A surface that mixes arginines, aspartates and tryptophans poses a double problem: a binder must accommodate charges of both signs, which are costly to strip of water, while also fitting against broad nonpolar rings. The site considered here belongs to a bacterial protein, type VI secretion amidase effector 2, and the binder is an antibody Fv. All structures and binding effects described are computed, and none has been measured at the bench.

Target sequence: MPYVYANAKALQDTEKVGNHHQCVELIQHYIRVGQASTWQQGAAVFGNKNIEVGTVIATFVNGRYPNHNSGNHAAFFLGQDTGGIWVMDQWKDDIAKPRVSKRYIRKLHNGSVRSDGTYIRMSNNAEAYFIVE

Starting antibody: VH: EVQLVQSGAEVKKPGSSVKVSCKASGGNFGDSVISWVRQAPGQGLEWMGGIDPGDDDTNYAQKFQGRVTITADESTSTAYMELSSLRSEDTAVYYCARDEDDSMDDLLRSWGQGTLVTVSS VL: NFMLTQPHSVSESPGKTVTISCTRSSGSLERNEVYWYQQRPGSAPTTVIYRKKSAHSGVPDRFSGSIDSSSNSASLTISGLKTEDEADYYCQSYDDANDVMVFGGGTKLTVL

Backbone model:
């Protein structure tokens, strides 16, 4: 069952949340999704016309949300077009991301997959996002 | 933190080529695009092109298409920019720049020190 | 392809506030953030705070950025001007249709 926060659009320009301003803390602050280690990889986001605004989406590696230092991200889905997806997110970097705000994540030019099957620049790759279930 | 160190200044004749190197340390070389930006004396910043070292995908500004070649060598964590058919108006400081590993923005947070290329007869 | 247009120069007195504009010639600013760089003479560009800082950054909050969708422009506002703010300022955004970066022409800030 996807998780949906209906007021996701209203978060634009609000203060970042959580003790460390991490992307997952935004999700956990506004909706009950449990620990990220329990998340299951749902349907792909990019090209999927059946995604409700406010749906929780994330990057996954081998069906799991990884406990990596970088390369993983979670956000609220806001919409998409043929070039990418719109999300509402935060992360810790106060220079590039001072507040909770919407962001366009583009489809990467070259299919975006390394030879080992992992996505390049996963958090900035529209094709790397899946519904959290 | 990522640090970018570029090759030294060059003096070139019109019609020749120059190849500038940009060695990265810190971070994971394949996790961010390396951009090349130049600045002619007294002029503004001009993006030339970039490379994604993860899959060697390149993009070039139309002005430089056909004259610029950007490459990357993951084994040495080094990007290269080669500009051919040099003219006097190519005299500039050439910078490489990148963001943090797998960042979520297009901000160029790390800049090399710049490489002065002088094109004169 | 689009251009980012900045005023060639702006000036203001110490302690005052200045705003530097950056107007996108075509297409909407909504898809891609506008970032700002400061460049002092003889140095490589450095990043400038895009928006109000959080308590965790330690970065001065007198630099702020904004977007005005109706004029298709971004603005960098510097309050409490100091002589050390005298520099060239560039805006930058991404052209996601063509996968290229675009810089504005630059604005020379003079603090009188």
């Amino acid at each position: 069952m996807p998780y949906v926060y209906a007021n996701a659009k209203a978060l634009q320009d609000t203060e970042k949340v959580g003790n460390h301003h991490q992307c997952v803390e935004l999700i956990q602050h506004y909706i009950r999704v449990g620990q990220a280690s329990t998340w299951q990889q749902g349907a792909a986001v990019f090209g999927n016309k059946n995604i409700e605004v406010g749906t929780v989406i994330a990057t996954f590696v081998n069906g799991r949300y990884p406990n990596h230092n970088s390369g993983n991200h979670a956000a609220f889905f806001l919409g998409q077009d043929t070039g990418g997806i719109w999300v509402m997110d935060q992360w810790k970097d106060d220079i590039a991301k001072p507040r909770v705000s919407k962001r366009y994540i583009r489809k990467l030019h070259n299919g975006s997959v390394r030879s080992d099957g992992t996505y390049i620049r996963m958090s900035n790759n529209a094709e790397a996002y899946f519904i959290v279930e | 933190e990522v640090q970018l160190v570029q090759s030294g200044a060059e003096v070139k004749k019109p019609g020749s080529s120059v190849k500038v190197s940009c060695k990265a340390s810190g971070g994971n070389f394949g996790d961010s695009v390396i951009s090349w930006v130049r600045q002619a004396p007294g002029q503004g910043l001009e993006w030339m092109g970039g490379i994604d070292p993860g899959d060697d995908d390149t993009n070039y500004a139309q002005k430089f298409q056909g004259r610029v070649t950007i490459t990357a060598d993951e084994s040495t964590s080094t990007a290269y920019m080669e500009l051919s058919s040099l003219r006097s108006e190519d005299t500039a400081v050439y910078y490489c720049a990148r963001d943090e590993d797998d960042s979520m923005d297009d901000l160029l947070r790390s800049w090399g020190q710049g490489t002065l290329v002088t094109v004169s007869s | 392809n689009f251009m980012l247009t900045q005023p060639h120069s702006v000036s203001e007195s110490p302690g005052k506030t200045v705003t530097i504009s950056c107007t996108r010639s075509s297409g909407s600013l909504e898809r891609n953030e506008v970032y700002w760089y400061q460049q002092r003479p003889g140095s490589a560009p450095t990043t400038v705070i895009y928006r109000k800082k959080s308590a965790h950054s330690g970065v001065p909050d007198r630099f702020s950025g904004s977007i005005d969708s109706s004029s298709n422009s971004a603005s960098l506002t510097i309050s409490g001007l100091k002589t050390e703010d005298e520099a060239d300022y560039y805006c930058q955004s991404y052209d996601d249709a063509n996968d290229v970066m675009v810089f504005g022409g630059g604005t020379k800030l003079t603090v009188l």

Antibody residues are marked HC for the heavy chain or LC for the light chain, and are numbered sequentially along each. Unmarked residues belong to the target. The starting antibody is the current lead until a mutant displaces it.

The first mutant has aspartate in place of HC Asn59, glutamate in place of HC Met104 and arginine in place of LC Ser54. Its predicted binding is far lower. HC Met104 ordinarily lies against His73, Trp91, Arg103 and Ser123, while the other two positions hardly engage the target. Burying a carboxylate there is plausibly costly, but the mutant yields no reliable model, and the mutations cannot be judged separately.

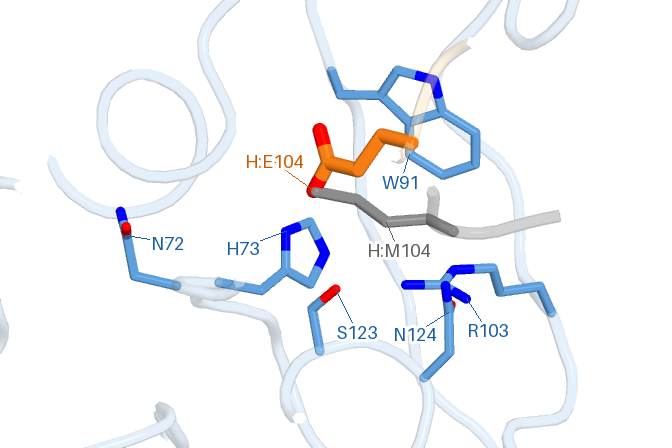
Glutamate (orange) in place of HC Met104 (gray), with target residues including His73, Trp91 and Arg103 in blue. Only one of the repeated predictions is pictured each time, with dashes for its possible hydrogen bonds; the description keeps to bonds found in a majority of the models.

With glutamate in place of LC Asp99, mutant and current lead are predicted to bind about equally. The aspartate's salt bridge to Arg106 gives way to a glancing contact with His109, so that bridge appears dispensable in this setting. The lead is unchanged.

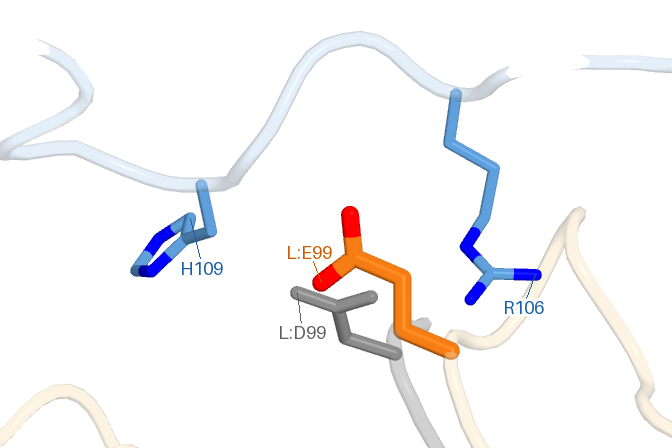
Glutamate in place of LC Asp99, with Arg106 and His109.

For aspartate in place of HC Met104 together with glycine in place of LC Arg31, computed binding strength shrinks sharply. Besides the methionine, this removes an arginine that pairs with Asp81, rests against Trp86 and Tyr104, and hydrogen-bonds to the latter. No dependable structure emerges, though the result again suggests that an acid is a poor substitute for HC Met104.

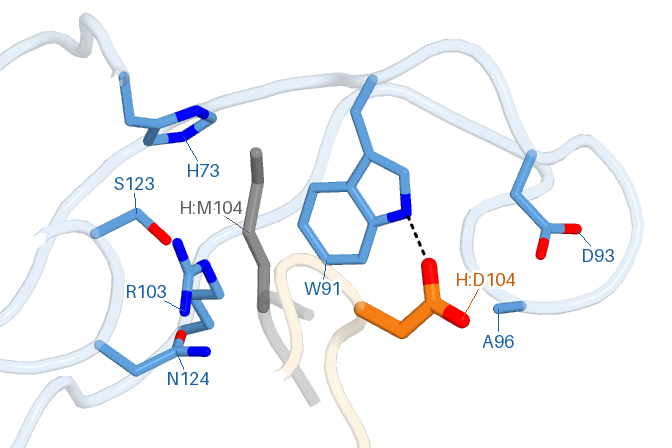
Aspartate in place of HC Met104, with surrounding residues including His73, Trp91 and Arg103.

Threonine in place of HC Asp105, phenylalanine in place of LC Tyr94 and glutamate in place of LC Asp99 together make a predicted affinity-enhancing change. HC Asp105 sits close to the like charge of Asp93, whereas the neutral threonine meets Trp91. LC Phe94 keeps a ring against Arg106, and LC Glu99 now hydrogen-bonds to the side chain and backbone of His109. Relief of repulsion is a reasonable explanation, although it is not tested alone. All three mutations pass into the new lead.

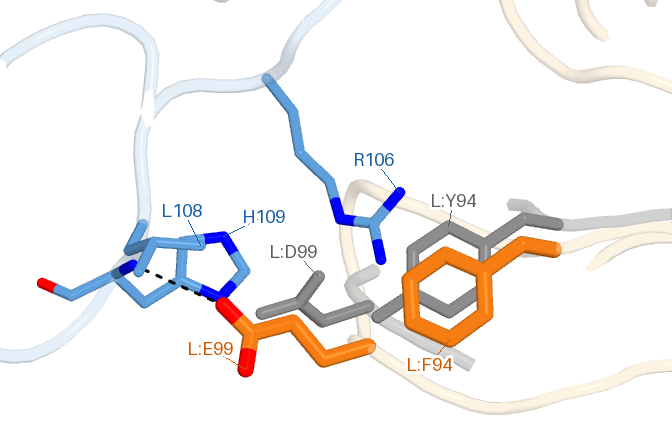
Glutamate in place of LC Asp99 and phenylalanine in place of LC Tyr94, with Arg106, Leu108 and His109.

For asparagine in place of HC Asp57 and tyrosine in place of LC Arg31, modelled binding is lower. The asparagine adds a hydrogen bond to His109, and the tyrosine still covers Trp86 and Tyr104, but the salt bridge to Asp81 disappears, as does a backbone hydrogen bond from HC Ser103 to Asn124. Ring contact seems to replace only part of what the arginine supplies.

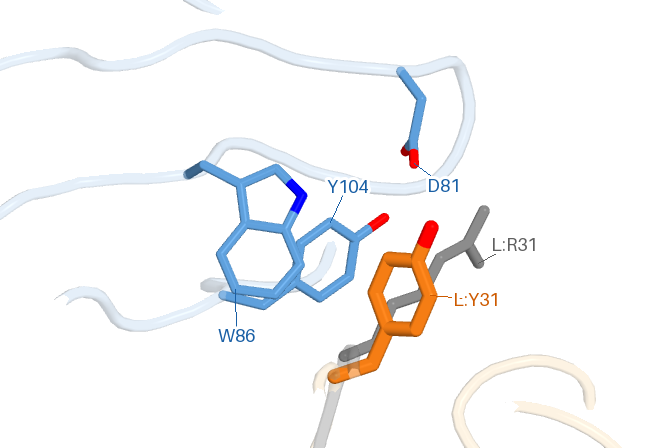
Tyrosine in place of LC Arg31, with Asp81, Trp86 and Tyr104.

Given methionine in place of HC Asp55 and asparagine in place of LC Arg31, the antibody is expected to bind more weakly than the current lead. The methionine gains contact with Asn110 and Ile120, while the short asparagine reaches Trp86 but neither Asp81 nor Tyr104. The lost ion pair is again a suspect, though again a second mutation accompanies it.

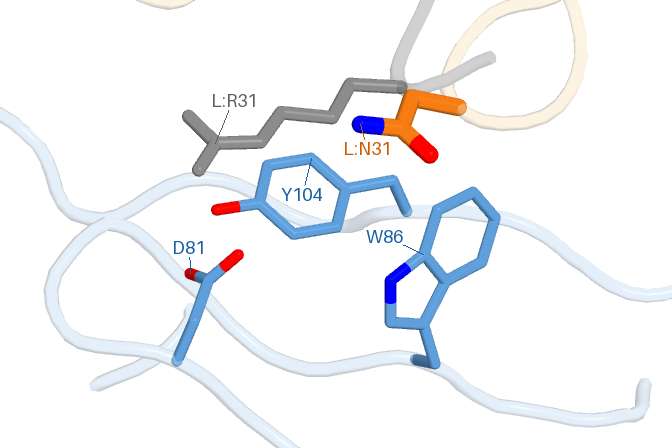
Asparagine in place of LC Arg31, with Asp81, Trp86 and Tyr104.

With serine in place of HC Arg109, the predicted strength of binding falls. The arginine pairs with Asp93 and leans on Ile95, and serine holds neither. This single mutation suggests that the position needs reach, positive charge or both.

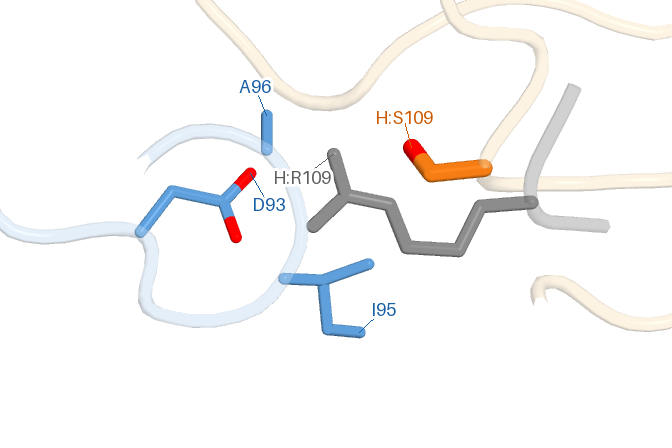
Serine in place of HC Arg109, with Asp93, Ile95 and Ala96.

Tyrosine in place of HC Asp52 is computed to enhance affinity. A salt bridge to Arg121 is exchanged for packing against the same residue, and aromatic rings are generally good partners for the flat guanidinium group. Nearby, HC Asp55 acquires a salt bridge to Arg114 and a hydrogen bond to the Arg121 backbone, so the benefit may be spread along the loop. This mutant becomes the current lead.

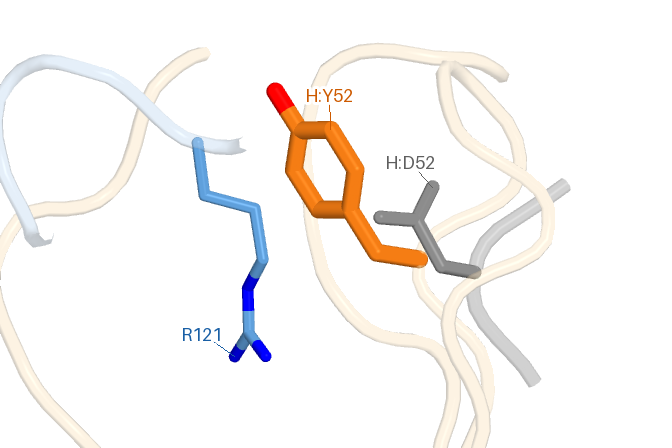
Tyrosine in place of HC Asp52, with Arg121.

For glutamine in place of LC Phe94, leucine in place of LC Asn98 and serine in place of LC Glu99, predicted binding is lower. The glutamine offers Arg106 a hydrogen bond instead of a ring, and the serine gives up the glutamate's hold on Leu108 and His109. The leucine, like its predecessor, only grazes His109. Reduced packing along this stretch of the target probably outweighs the new bond.

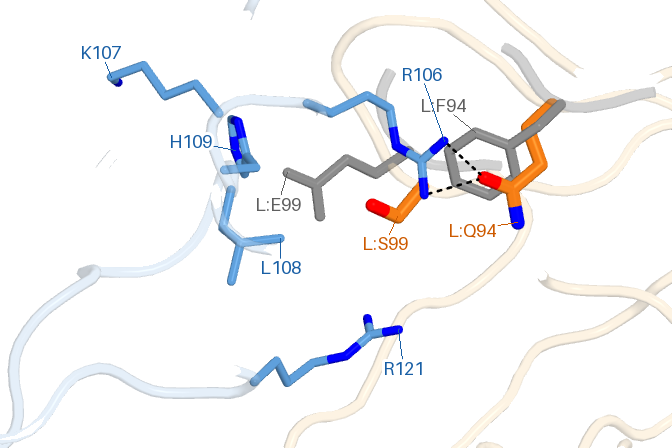
Serine in place of LC Glu99 and glutamine in place of LC Phe94, with residues including Arg106, Leu108 and His109.

A mutant with alanine in place of HC Val33 and glutamine in place of LC Arg51 is modelled to bind more tightly than the current lead, and replaces it. Both positions lose contact: the valine had brushed Arg121, and the arginine had rested on Pro98. These losses do not explain the gain. It may be indirect, since salt bridges appear between HC Asp55 and Arg121 and between LC Glu99 and Arg106.

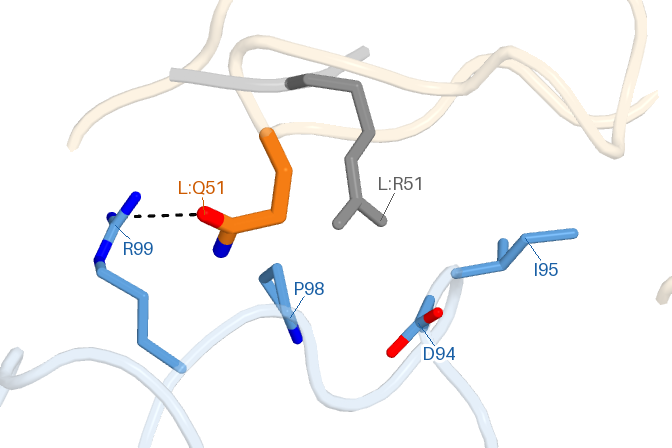
Glutamine in place of LC Arg51, with Asp94, Ile95, Pro98 and Arg99.

With arginine in place of LC Glu99, computed binding strength diminishes. The arginine still touches His109 but forfeits the hydrogen bond to its backbone and the salt bridge to Arg106. HC Asp106 and LC Asp96 pair with Arg106 instead, apparently without making up for a positive charge placed beside it.

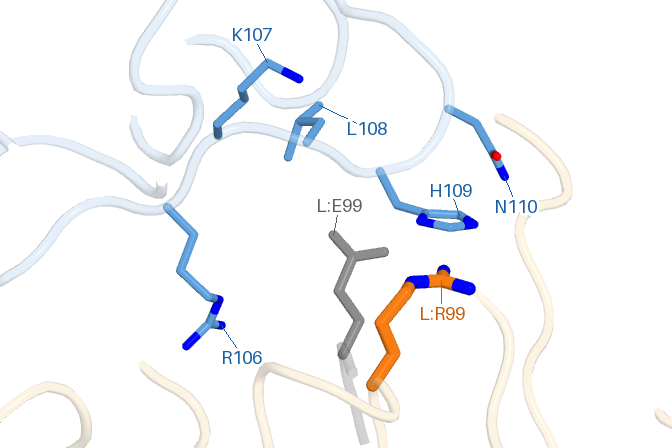
Arginine in place of LC Glu99, with the target segment from Arg106 to Asn110.

Aspartate in place of HC Ser103, tyrosine in place of LC Phe94 and valine in place of LC Ala97 amount to a predicted affinity-reducing change. The mutated positions reveal little: the aspartate keeps the backbone hydrogen bond to Asn124, the tyrosine stays against Arg106, and the valine's backbone gains a bond to His109. The separation of LC Glu99 from Arg106 may contribute.

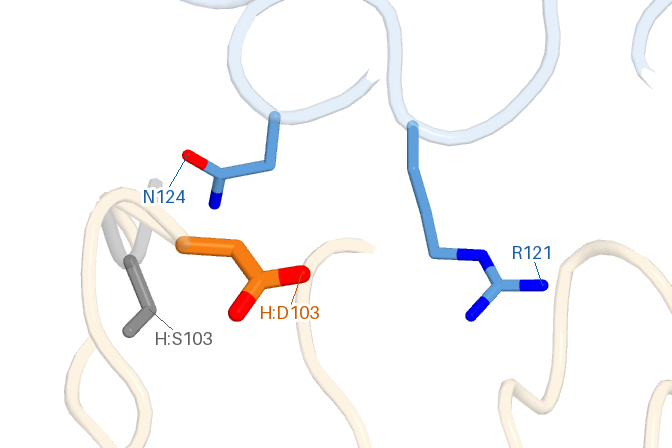
Aspartate in place of HC Ser103, with Arg121 and Asn124.

For tyrosine in place of HC Asp102, isoleucine in place of HC Leu107 and valine in place of LC Phe94, expected binding is far lower. The tyrosine lies against Arg121, whereas the aspartate lay against Ser70, and HC Asp55 loses its bridge to Arg121. The valine scarcely reaches Arg106, and the isoleucine remains peripheral, near Ile95. Disturbing the partners of both target arginines at once could account for so large a loss.

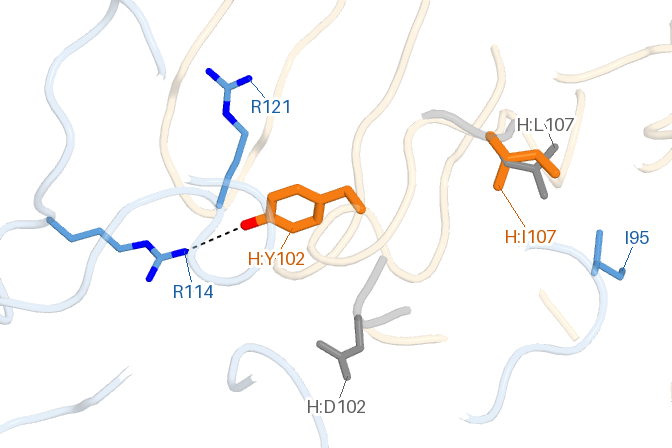
Tyrosine in place of HC Asp102 and isoleucine in place of HC Leu107, with Ile95, Arg114 and Arg121, and the earlier antibody superposed on the new pose.

With aspartate back in place of HC Tyr52, the mutant is predicted to bind far more weakly than the current lead. The aspartate both touches Arg121 and pairs with it, yet HC Asp55 loses its bridges to Arg114 and Arg121, and HC Asp57 its bridge to Arg121. The tyrosine seems to let neighbouring acids engage the target, where another carboxylate competes with them.

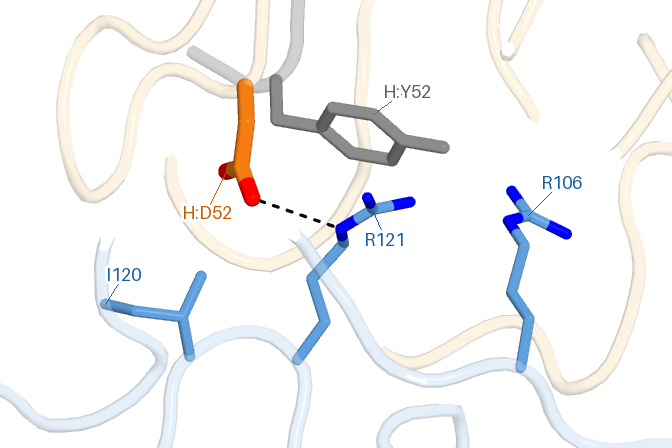
Aspartate in place of HC Tyr52, with Arg106, Ile120 and Arg121.

For aspartate in place of HC Ala33, the modelled strength of binding grows. Alanine makes no lasting contact, while aspartate forms a salt bridge to Arg121, and HC Asp55 shifts from that arginine's charge to its backbone. An acid probably helps here because it supplies a countercharge while leaving HC Tyr52 in position. The mutation is kept.

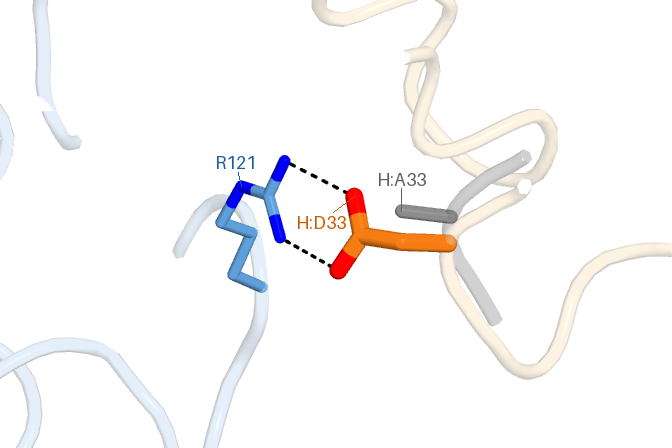
Aspartate in place of HC Ala33, with Arg121.

This last mutant is the best of the series, with a confidently modelled interface and predicted binding far above that of the starting antibody. It carries HC Asp33, HC Tyr52, HC Thr105, LC Gln51, LC Phe94 and LC Glu99.

Final antibody: VH: EVQLVQSGAEVKKPGSSVKVSCKASGGNFGDSDISWVRQAPGQGLEWMGGIYPGDDDTNYAQKFQGRVTITADESTSTAYMELSSLRSEDTAVYYCARDEDDSMTDLLRSWGQGTLVTVSS VL: NFMLTQPHSVSESPGKTVTISCTRSSGSLERNEVYWYQQRPGSAPTTVIYQKKSAHSGVPDRFSGSIDSSSNSASLTISGLKTEDEADYYCQSFDDANEVMVFGGGTKLTVL

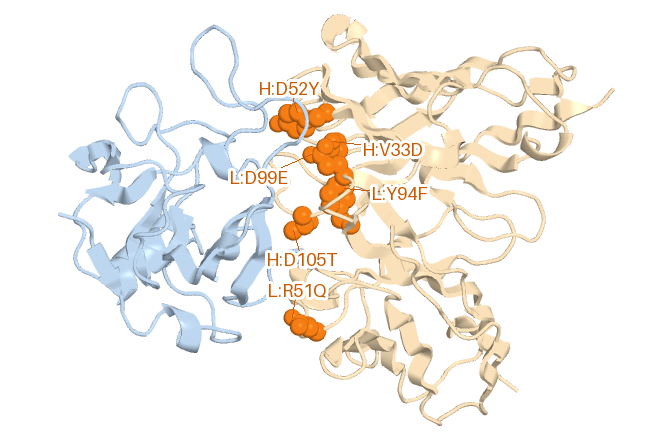
The whole final complex, with the target in pale blue, the antibody in pale orange and the side chains that differ from the start as orange spheres.

The predictions favor a binder that offers both a ring and a carboxylate to Arg121 and to Arg106. Arg121 takes HC Tyr52 with HC Asp33 and HC Asp57, while HC Asp55 pairs with nearby Arg114. Arg106 takes LC Phe94 with LC Glu99, which also reaches the His109 backbone. Around Trp91 the preference is for uncharged side chains, HC Met104 and HC Thr105. The target's acids are best met by long cations that also pack against their neighbours: LC Arg31 at Asp81, Trp86 and Tyr104, and HC Arg109 at Asp93 and Ile95.

Single mutations argue against aspartate at HC position 52, arginine at LC position 99 and serine at HC position 109. Combined mutations argue, less directly, against acids at HC positions 104 and 105, replacing LC Arg31, or removing the ring at LC position 94. In these models, an added salt bridge is worth having when it leaves the surrounding side chains engaged with the target.